# Designing an antibody against ribonuclease P protein

Our target was the ribonuclease P protein component from Chloroflexota.

Target sequence: MHKKHRLRANADIERLRREGRSQAHPLLVILMLPNDREISRFGFAVGRRIGNAARRNQIKRRMREAVRHRLARQEVSSGWDVLLIARRPIAEASYQQVDEAIGLLLRRAKLVNEGLL

Starting antibody Fv, numbered sequentially along each chain: VH: DVQLQESGPSLVKPSQTLSLTCSVTGDSIRYGFWSWIRKFPGNRLEYMGYVRSLGRTKYNPSLKSRISITRDTSKNQYYLDLNSVTTEDTATYYCANLDRGYWGQGTLVTVSA VL: DIVLTQSPATLSVTPGNSVSLSCRASQSIADLLHWYQQKSHESPRLLIKYATTLESGIPSRFSGSGSGTDFTLSINSVETEDFGMYFCQQSYEFPETFGGGTKLEIK

Modelled complex:
Amino acid sequence: MHKKHRLRANADIERLRREGRSQAHPLLVILMLPNDREISRFGFAVGRRIGNAARRNQIKRRMREAVRHRLARQEVSSGWDVLLIARRPIAEASYQQVDEAIGLLLRRAKLVNEGLL
Amino acid sequence: DVQLQESGPSLVKPSQTLSLTCSVTGDSIRYGFWSWIRKFPGNRLEYMGYVRSLGRTKYNPSLKSRISITRDTSKNQYYLDLNSVTTEDTATYYCANLDRGYWGQGTLVTVSA
Amino acid sequence: DIVLTQSPATLSVTPGNSVSLSCRASQSIADLLHWYQQKSHESPRLLIKYATTLESGIPSRFSGSGSGTDFTLSINSVETEDFGMYFCQQSYEFPETFGGGTKLEIK
Repeated sequence: MHKKHRLRANADIERLRREGRSQAHPLLVILMLPNDREISRFGFAVGRRIGNAARRNQIKRRMREAVRHRLARQEVSSGWDVLLIARRPIAEASYQQVDEAIGLLLRRAKLVNEGLL
Repeated sequence: DVQLQESGPSLVKPSQTLSLTCSVTGDSIRYGFWSWIRKFPGNRLEYMGYVRSLGRTKYNPSLKSRISITRDTSKNQYYLDLNSVTTEDTATYYCANLDRGYWGQGTLVTVSA
Repeated sequence: DIVLTQSPATLSVTPGNSVSLSCRASQSIADLLHWYQQKSHESPRLLIKYATTLESGIPSRFSGSGSGTDFTLSINSVETEDFGMYFCQQSYEFPETFGGGTKLEIK
């Protein structure tokens, strides 16, 4: 995923946790706030209760890939900071199920750029 | 307490531009999806388009060549311009933010010679 | 555009009875279906969002169900203030679209 789309600063992530609007799915939650930028930025959180470090990194890579391919296809609207937070059931989900859950949540949040589809 | 209030002419002649204002109080229009929706005689509702952060817009393809939605965040207002109207554009026009459940009271605009 | 078909067009009911209103989408829209009430000379009022979530301030006699293509609004023990028009609306795909409405009227 391109550096410009990475949400990395702790202050930005903590602001999303405090003030972000949420959309929930059994596999994950998104928190979102508008930004005044030309691009959307994404962060990923996988809690320790979900699995060991290797498993958490695998889950994080799956979520990142689901976002990355949508960004590459220009399917995501600009101007949003988004934090994707894994929920416990994601540990037993396939990549396809994770990908579909992320797609639905992005539609709920109106982050899908349908003019390119 | 959030209020959306439409204002503008109630009668417009064919081929002219229909121009409406939505005045918003109790919330800022800087963020969110601020839209125009119209209800035709016979109760059919049509989503016309929206303006959002940074003034970005999206328009119903059925109206894309005729419609413009703009905003002024300093006045907390956003606007509809619909060009080249015909009698088929006679409708009650609403400003709305569907994500938050906000609707204006609606204003009837009649297009007649 | 996604077509929403509401049925019946008109429902006559005696207060105290329960009713169900149908909305069918021309393709799957997951749970991105919302219900509105509109009384004469008033603006639409959001009742249910995301198929099943009751909006704040809406009486608990209203409920929503369904996902995919088939959705139902239920009103348990209809009250006299419930008469009017009911619309479904999808937010799955732009442009958002509305159903043709169901008129709920007193028997």

Every structure here, and every verdict on binding, was computed rather than measured.

## 1. Light A30L

We began with light A30L, which gave a far poorer predicted binder. The alanine, in CDR-L1, had rested against target L104. With leucine, the antibody could not be placed reliably, so crowding is only a guess. We kept the starting design.

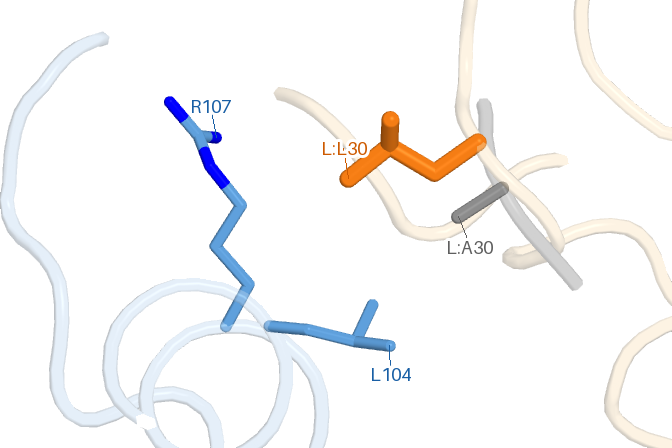
Light A30L is shown by target L104 and R107, with the old side chain gray, the new orange and the target blue. Here and below, any dashes link polar atoms that lie close in one sampled model; a bond that most other predictions lack is treated as absent in the text.

## 2. Heavy F33Y + heavy L54H + light A30W

These substitutions were predicted to diminish binding sharply. Heavy F33, in CDR-H1, had lain against target W80 and K110, while heavy L54, in CDR-H2, grazed the target's D36–E38 loop. No dependable complex emerged. Light position 30 had again grown, but we cannot single it out.

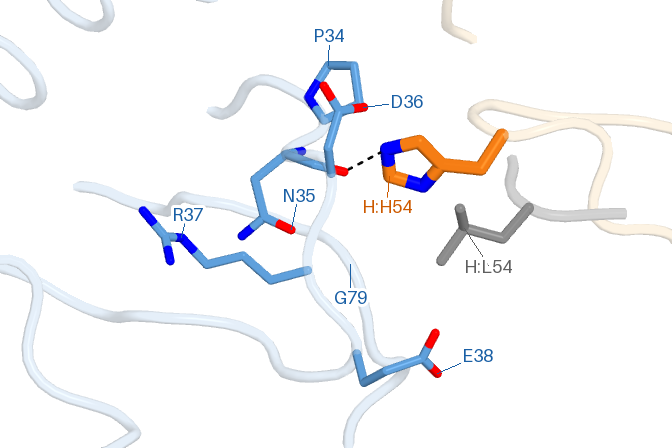
Heavy L54H appears with target P34, N35, D36, R37, E38 and G79.

## 3. Light L32K

Light L32K was expected to hurt badly. This CDR-L1 leucine had nestled against L104, R107 and R108 on a target helix. The new binding geometry was uncertain, but placing a positive charge beside two arginines plausibly traded packing for repulsion.

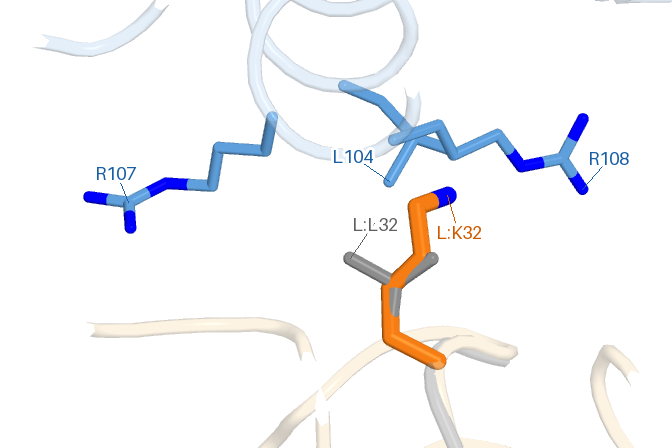
Light L32K is laid onto the earlier pose beside target L104, R107 and R108.

## 4. Heavy L54M + light Y92Q

This pair came out far behind in the prediction. Light Y92, in CDR-L3, had held target R107 through packing and a backbone hydrogen bond, whereas heavy L54 was peripheral. Losing the ring may have mattered, though we had no trustworthy structure to check.

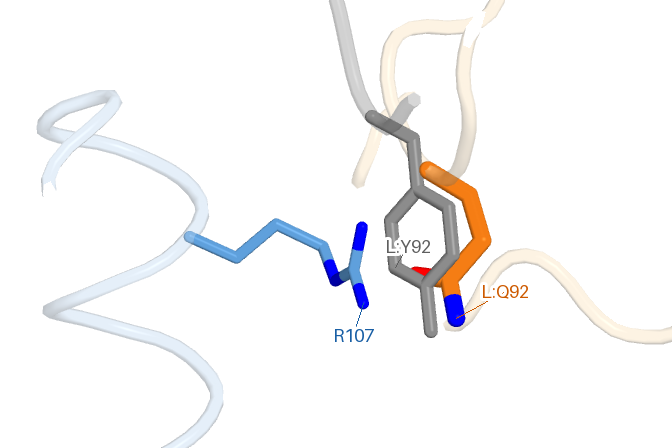
Light Y92Q appears beside target R107.

## 5. Heavy Y31L + heavy L54N + light F94N

This combination was predicted to boost binding, and became the best design so far. In CDR-H1, heavy L31 gave up tyrosine's hydrogen bond to target D36 but packed against target L33 as well as P34, a natural setting for leucine. Heavy N54 made no lasting contact. Light N94, in CDR-L3, stopped packing against target E114 but kept the backbone hydrogen bond.

Elsewhere, heavy R52, heavy S53 and light D31 settled against target W80, P34 and L104, respectively, while heavy D99 let go of target K110. Better packing may explain the gain, but no single substitution earned the credit.

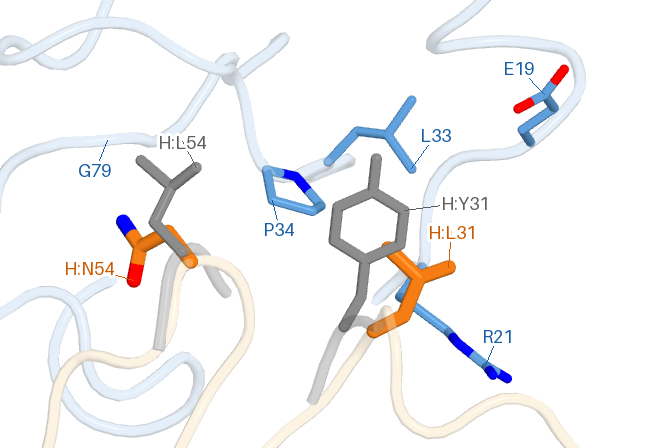
Heavy Y31L + heavy L54N appear near target E19, R21, L33, P34 and G79, with the old binder laid onto the new pose.

## 6. Light D31Y + light Y50N

Together, these were expected to reduce affinity greatly. Light D31 had formed a salt bridge with target R108. Light Y50, in CDR-L2, had leaned on that arginine and on target Q23, which it also hydrogen-bonded. No convincing pose remained, perhaps because R108 lost both its charged and aromatic partners.

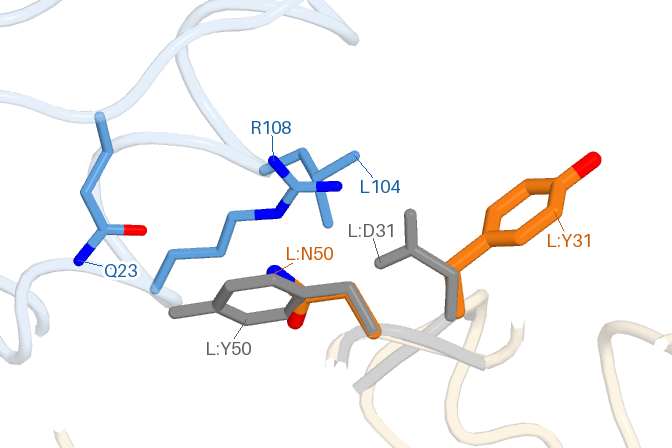
Light D31Y + light Y50N are laid onto the earlier pose by target Q23, L104 and R108.

## 7. Light Y50S + light E96L

Here we got a much poorer predicted binder. Serine removed the ring beside target Q23 and R108, and leucine removed the CDR-L3 acid that had paired with target K110. Either loss could have been responsible; the new complex was too uncertain to read.

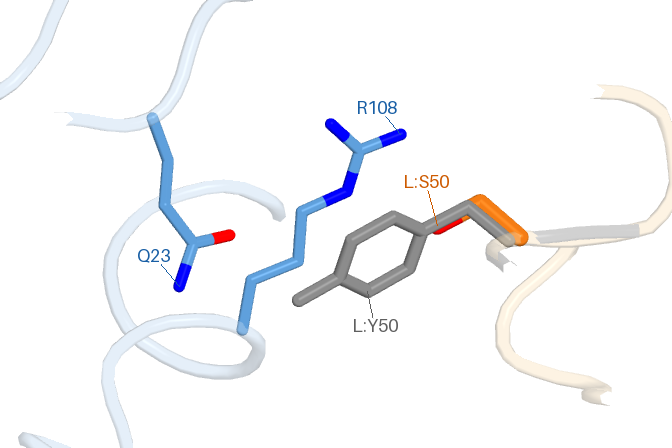
Light Y50S is laid onto the earlier pose near target Q23 and R108.

## 8. Heavy F33L + heavy Y50R

This design fell far behind in the prediction. Heavy L33 still touched target K110 but no longer reached W80. Heavy Y50, in CDR-H2, had brushed that lysine, and arginine found no stable partner. Heavy R52 also moved its hydrogen bond from the backbone of target S78 to that of K110. Lost aromatic packing and added positive charge were both plausible costs.

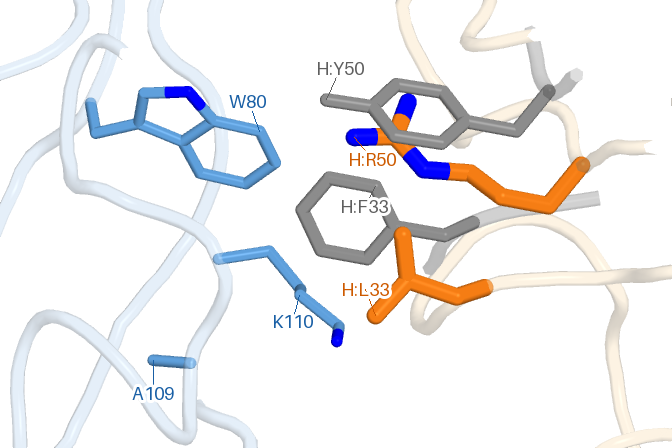
Heavy F33L + heavy Y50R appear with target W80, A109 and K110.

## 9. Heavy D27W

Heavy D27W was expected to hurt. Neither residue at this CDR-H1 position engaged the target consistently, although heavy L31 lost its packing against target L33. Direct contacts did not explain the result.

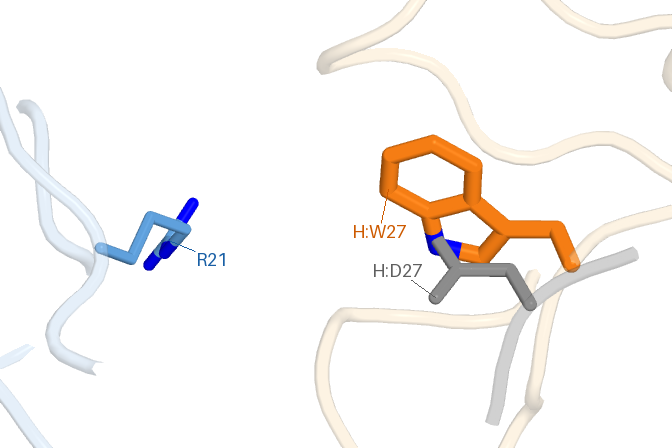
Heavy D27W is drawn with target R21.

## 10. Heavy G32D

Heavy G32D was expected to enhance affinity, and we carried it forward. Glycine had offered no steady contact from CDR-H1, whereas aspartate formed a salt bridge with target R21. Because this substitution came alone, that charge pairing was the likely reason.

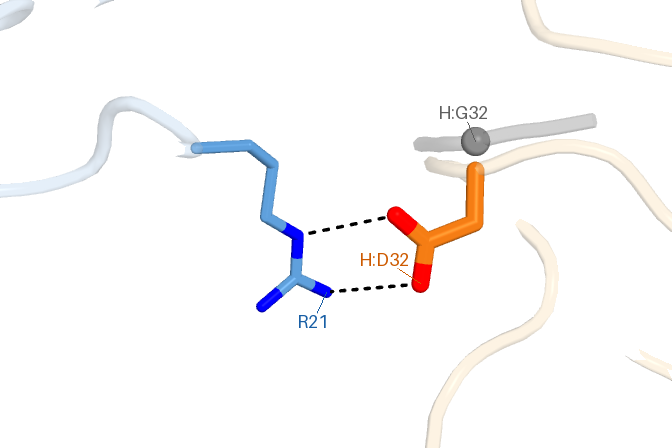
Heavy G32D is drawn with target R21.

## 11. Heavy S53L + light Y92D + light E93D

This set gave a poorer predicted binder than the best design so far. Heavy L53, in CDR-H2, touched target P34 just as serine had. Light D92 exchanged tyrosine's packing and backbone hydrogen bond for a salt bridge with target R107. Light D93 left the like-charged target E114 and skimmed L117. Notice that more favorable charges were not enough, possibly because the ring mattered more.

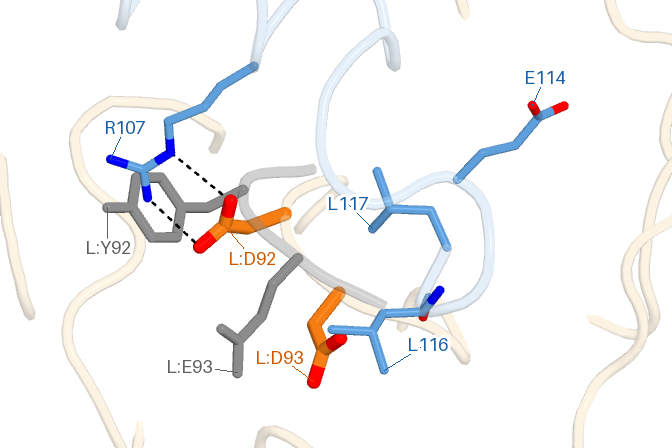
Light Y92D + light E93D appear with target R107, E114, L116 and L117.

## 12. Light E93R

Light E93R came out about level in the prediction and was not kept. Reversing this CDR-L3 charge removed an acid from beside target E114, but arginine only grazed target E114 and L117, perhaps too loosely to help.

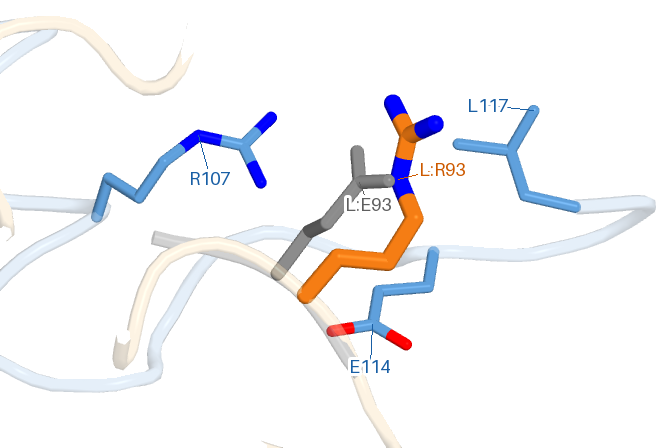
Light E93R is shown near target R107, E114 and L117.

## 13. Heavy D27N + heavy S53I

These two were predicted to diminish binding. Heavy N27 lost aspartate's glancing contact with target R21, although heavy D99 gained a salt bridge there. Heavy I53 kept the packing against target P34. Lost charge or added bulk could have been at fault, but the contacts did not settle it.

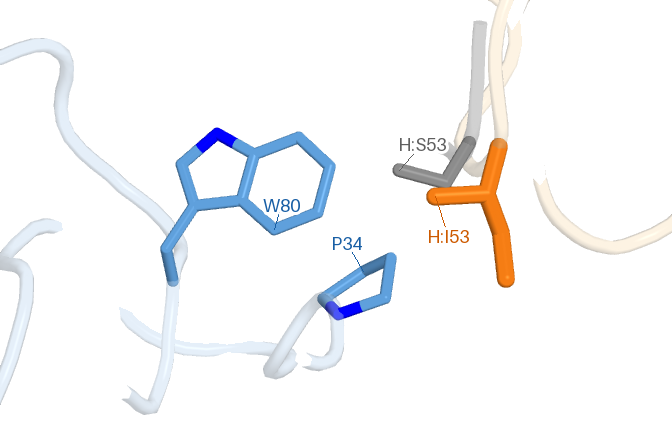
Heavy S53I appears beside target P34 and W80.

## 14. Heavy L31R + light Y50F

This pair made a better predicted binder, and both substitutions stayed. Heavy R31 packed along target L33 and P34 and formed a salt bridge with target E19, a dual role that suits arginine's long stem and charged tip. Light F50 lost the hydrogen bond to target Q23 but still covered Q23 and R108, suggesting that the hydroxyl was dispensable. Heavy D99 also regained its salt bridge with target K110.

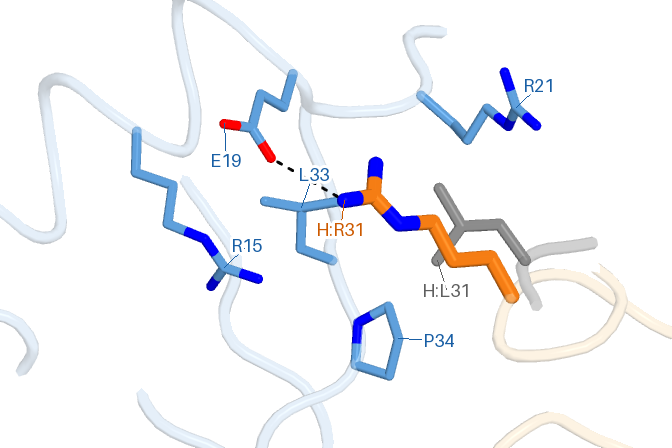
Heavy L31R is shown with target R15, E19, R21, L33 and P34.

## 15. Heavy F33M + light S91N

This design was expected to reduce affinity severely. Methionine replaced the ring that had met target W80 and K110, while light S91, in CDR-L3, had held no regular contact. The pose became unreliable. As in design 8, ring loss was a suspect, but it was never tested alone.

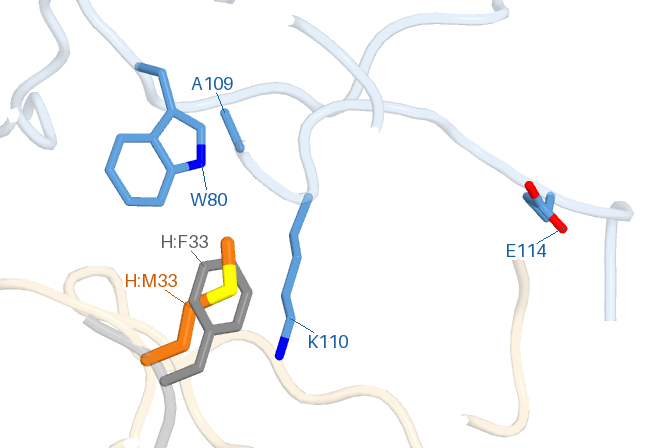
Heavy F33M appears with target W80, A109, K110 and E114.

## 16. Heavy N54R

Heavy N54R was predicted to leave binding essentially unchanged, so design 14 stood. Asparagine had just brushed target S78. Arginine packed against target D36, hydrogen-bonded to the R37 backbone and formed a salt bridge with E38. Those attractive contacts did not explain the flat result.

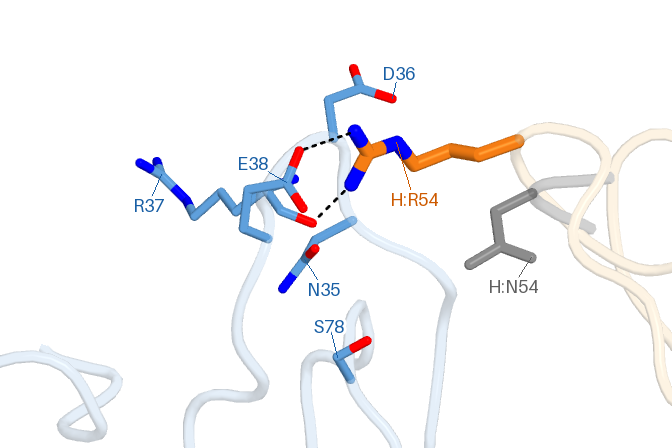
Heavy N54R is shown by target N35, D36, R37, E38 and S78.

## 17. Heavy N54R + heavy G55N

This pairing came out ahead in the prediction and became the best design so far. Heavy R54 again paired with target E38, now hydrogen-bonding to the backbone of target D36. Heavy position 55 made no steady contact before or after, yet it was the only difference from design 16. Perhaps replacing flexible glycine steadied CDR-H2 around the arginine.

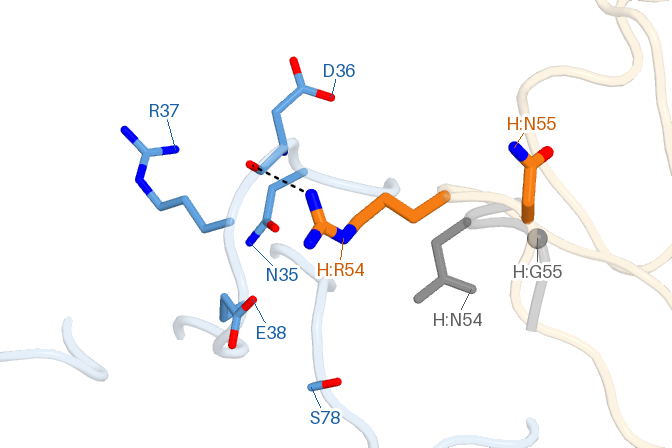
Heavy N54R + heavy G55N are shown by target N35, D36, R37, E38 and S78.

## 18. Heavy D99E

Heavy D99E was expected neither to help nor to hurt, and was not kept. The longer CDR-H3 acid preserved the salt bridge with target K110 and added packing, while heavy R100 settled against target R21. Charge apparently mattered more than length.

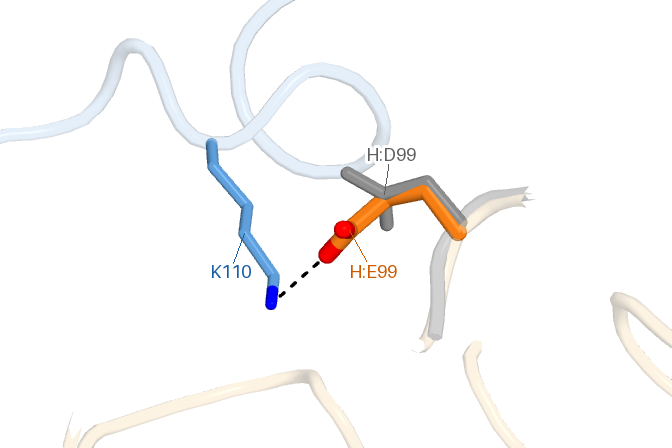
Heavy D99E appears beside target K110.

## What this target wants

Design 17 was the best overall, a far better predicted binder than the start. It carried heavy Y31R + G32D + L54R + G55N and light Y50F + F94N.

Final sequence: VH: DVQLQESGPSLVKPSQTLSLTCSVTGDSIRRDFWSWIRKFPGNRLEYMGYVRSRNRTKYNPSLKSRISITRDTSKNQYYLDLNSVTTEDTATYYCANLDRGYWGQGTLVTVSA VL: DIVLTQSPATLSVTPGNSVSLSCRASQSIADLLHWYQQKSHESPRLLIKFATTLESGIPSRFSGSGSGTDFTLSINSVETEDFGMYFCQQSYENPETFGGGTKLEIK

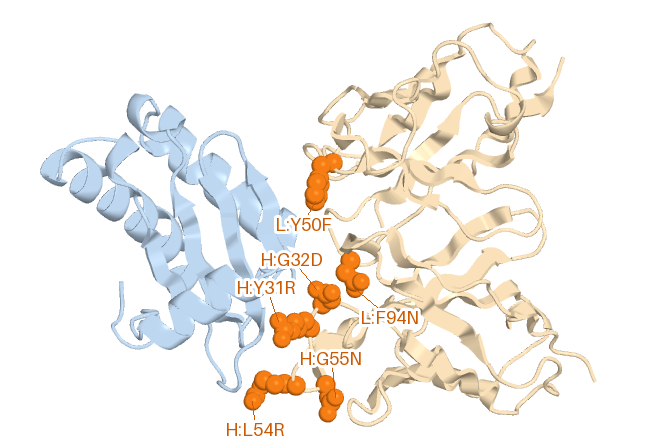
The whole final complex shows the target pale blue, the binder pale orange and the side chains changed from the start as orange spheres.

So what should we take away? The predictions favored acids facing the target's basic residues: heavy D27 and D32 at R21, light D31 at R108, and heavy D99 and light E96 at K110. Facing target E38, they favored heavy R54, when accompanied by heavy N55. Heavy R31 packed against target P34, though its bridge to E19 was absent from the final model.

They also favored keeping nonpolar surfaces: aromatic heavy F33 against target W80 and K110, a ring at light 50 against target Q23 and R108, light Y92 against target R107, and light L32 along that same helix.

Designs that removed those rings, enlarged light A30 or heavy S53, replaced heavy D27, or put lysine at light 32 were all poorer predicted binders. Many of those substitutions came in groups, so the firmest warnings are against the ones tested alone: light A30L, light L32K and heavy D27W.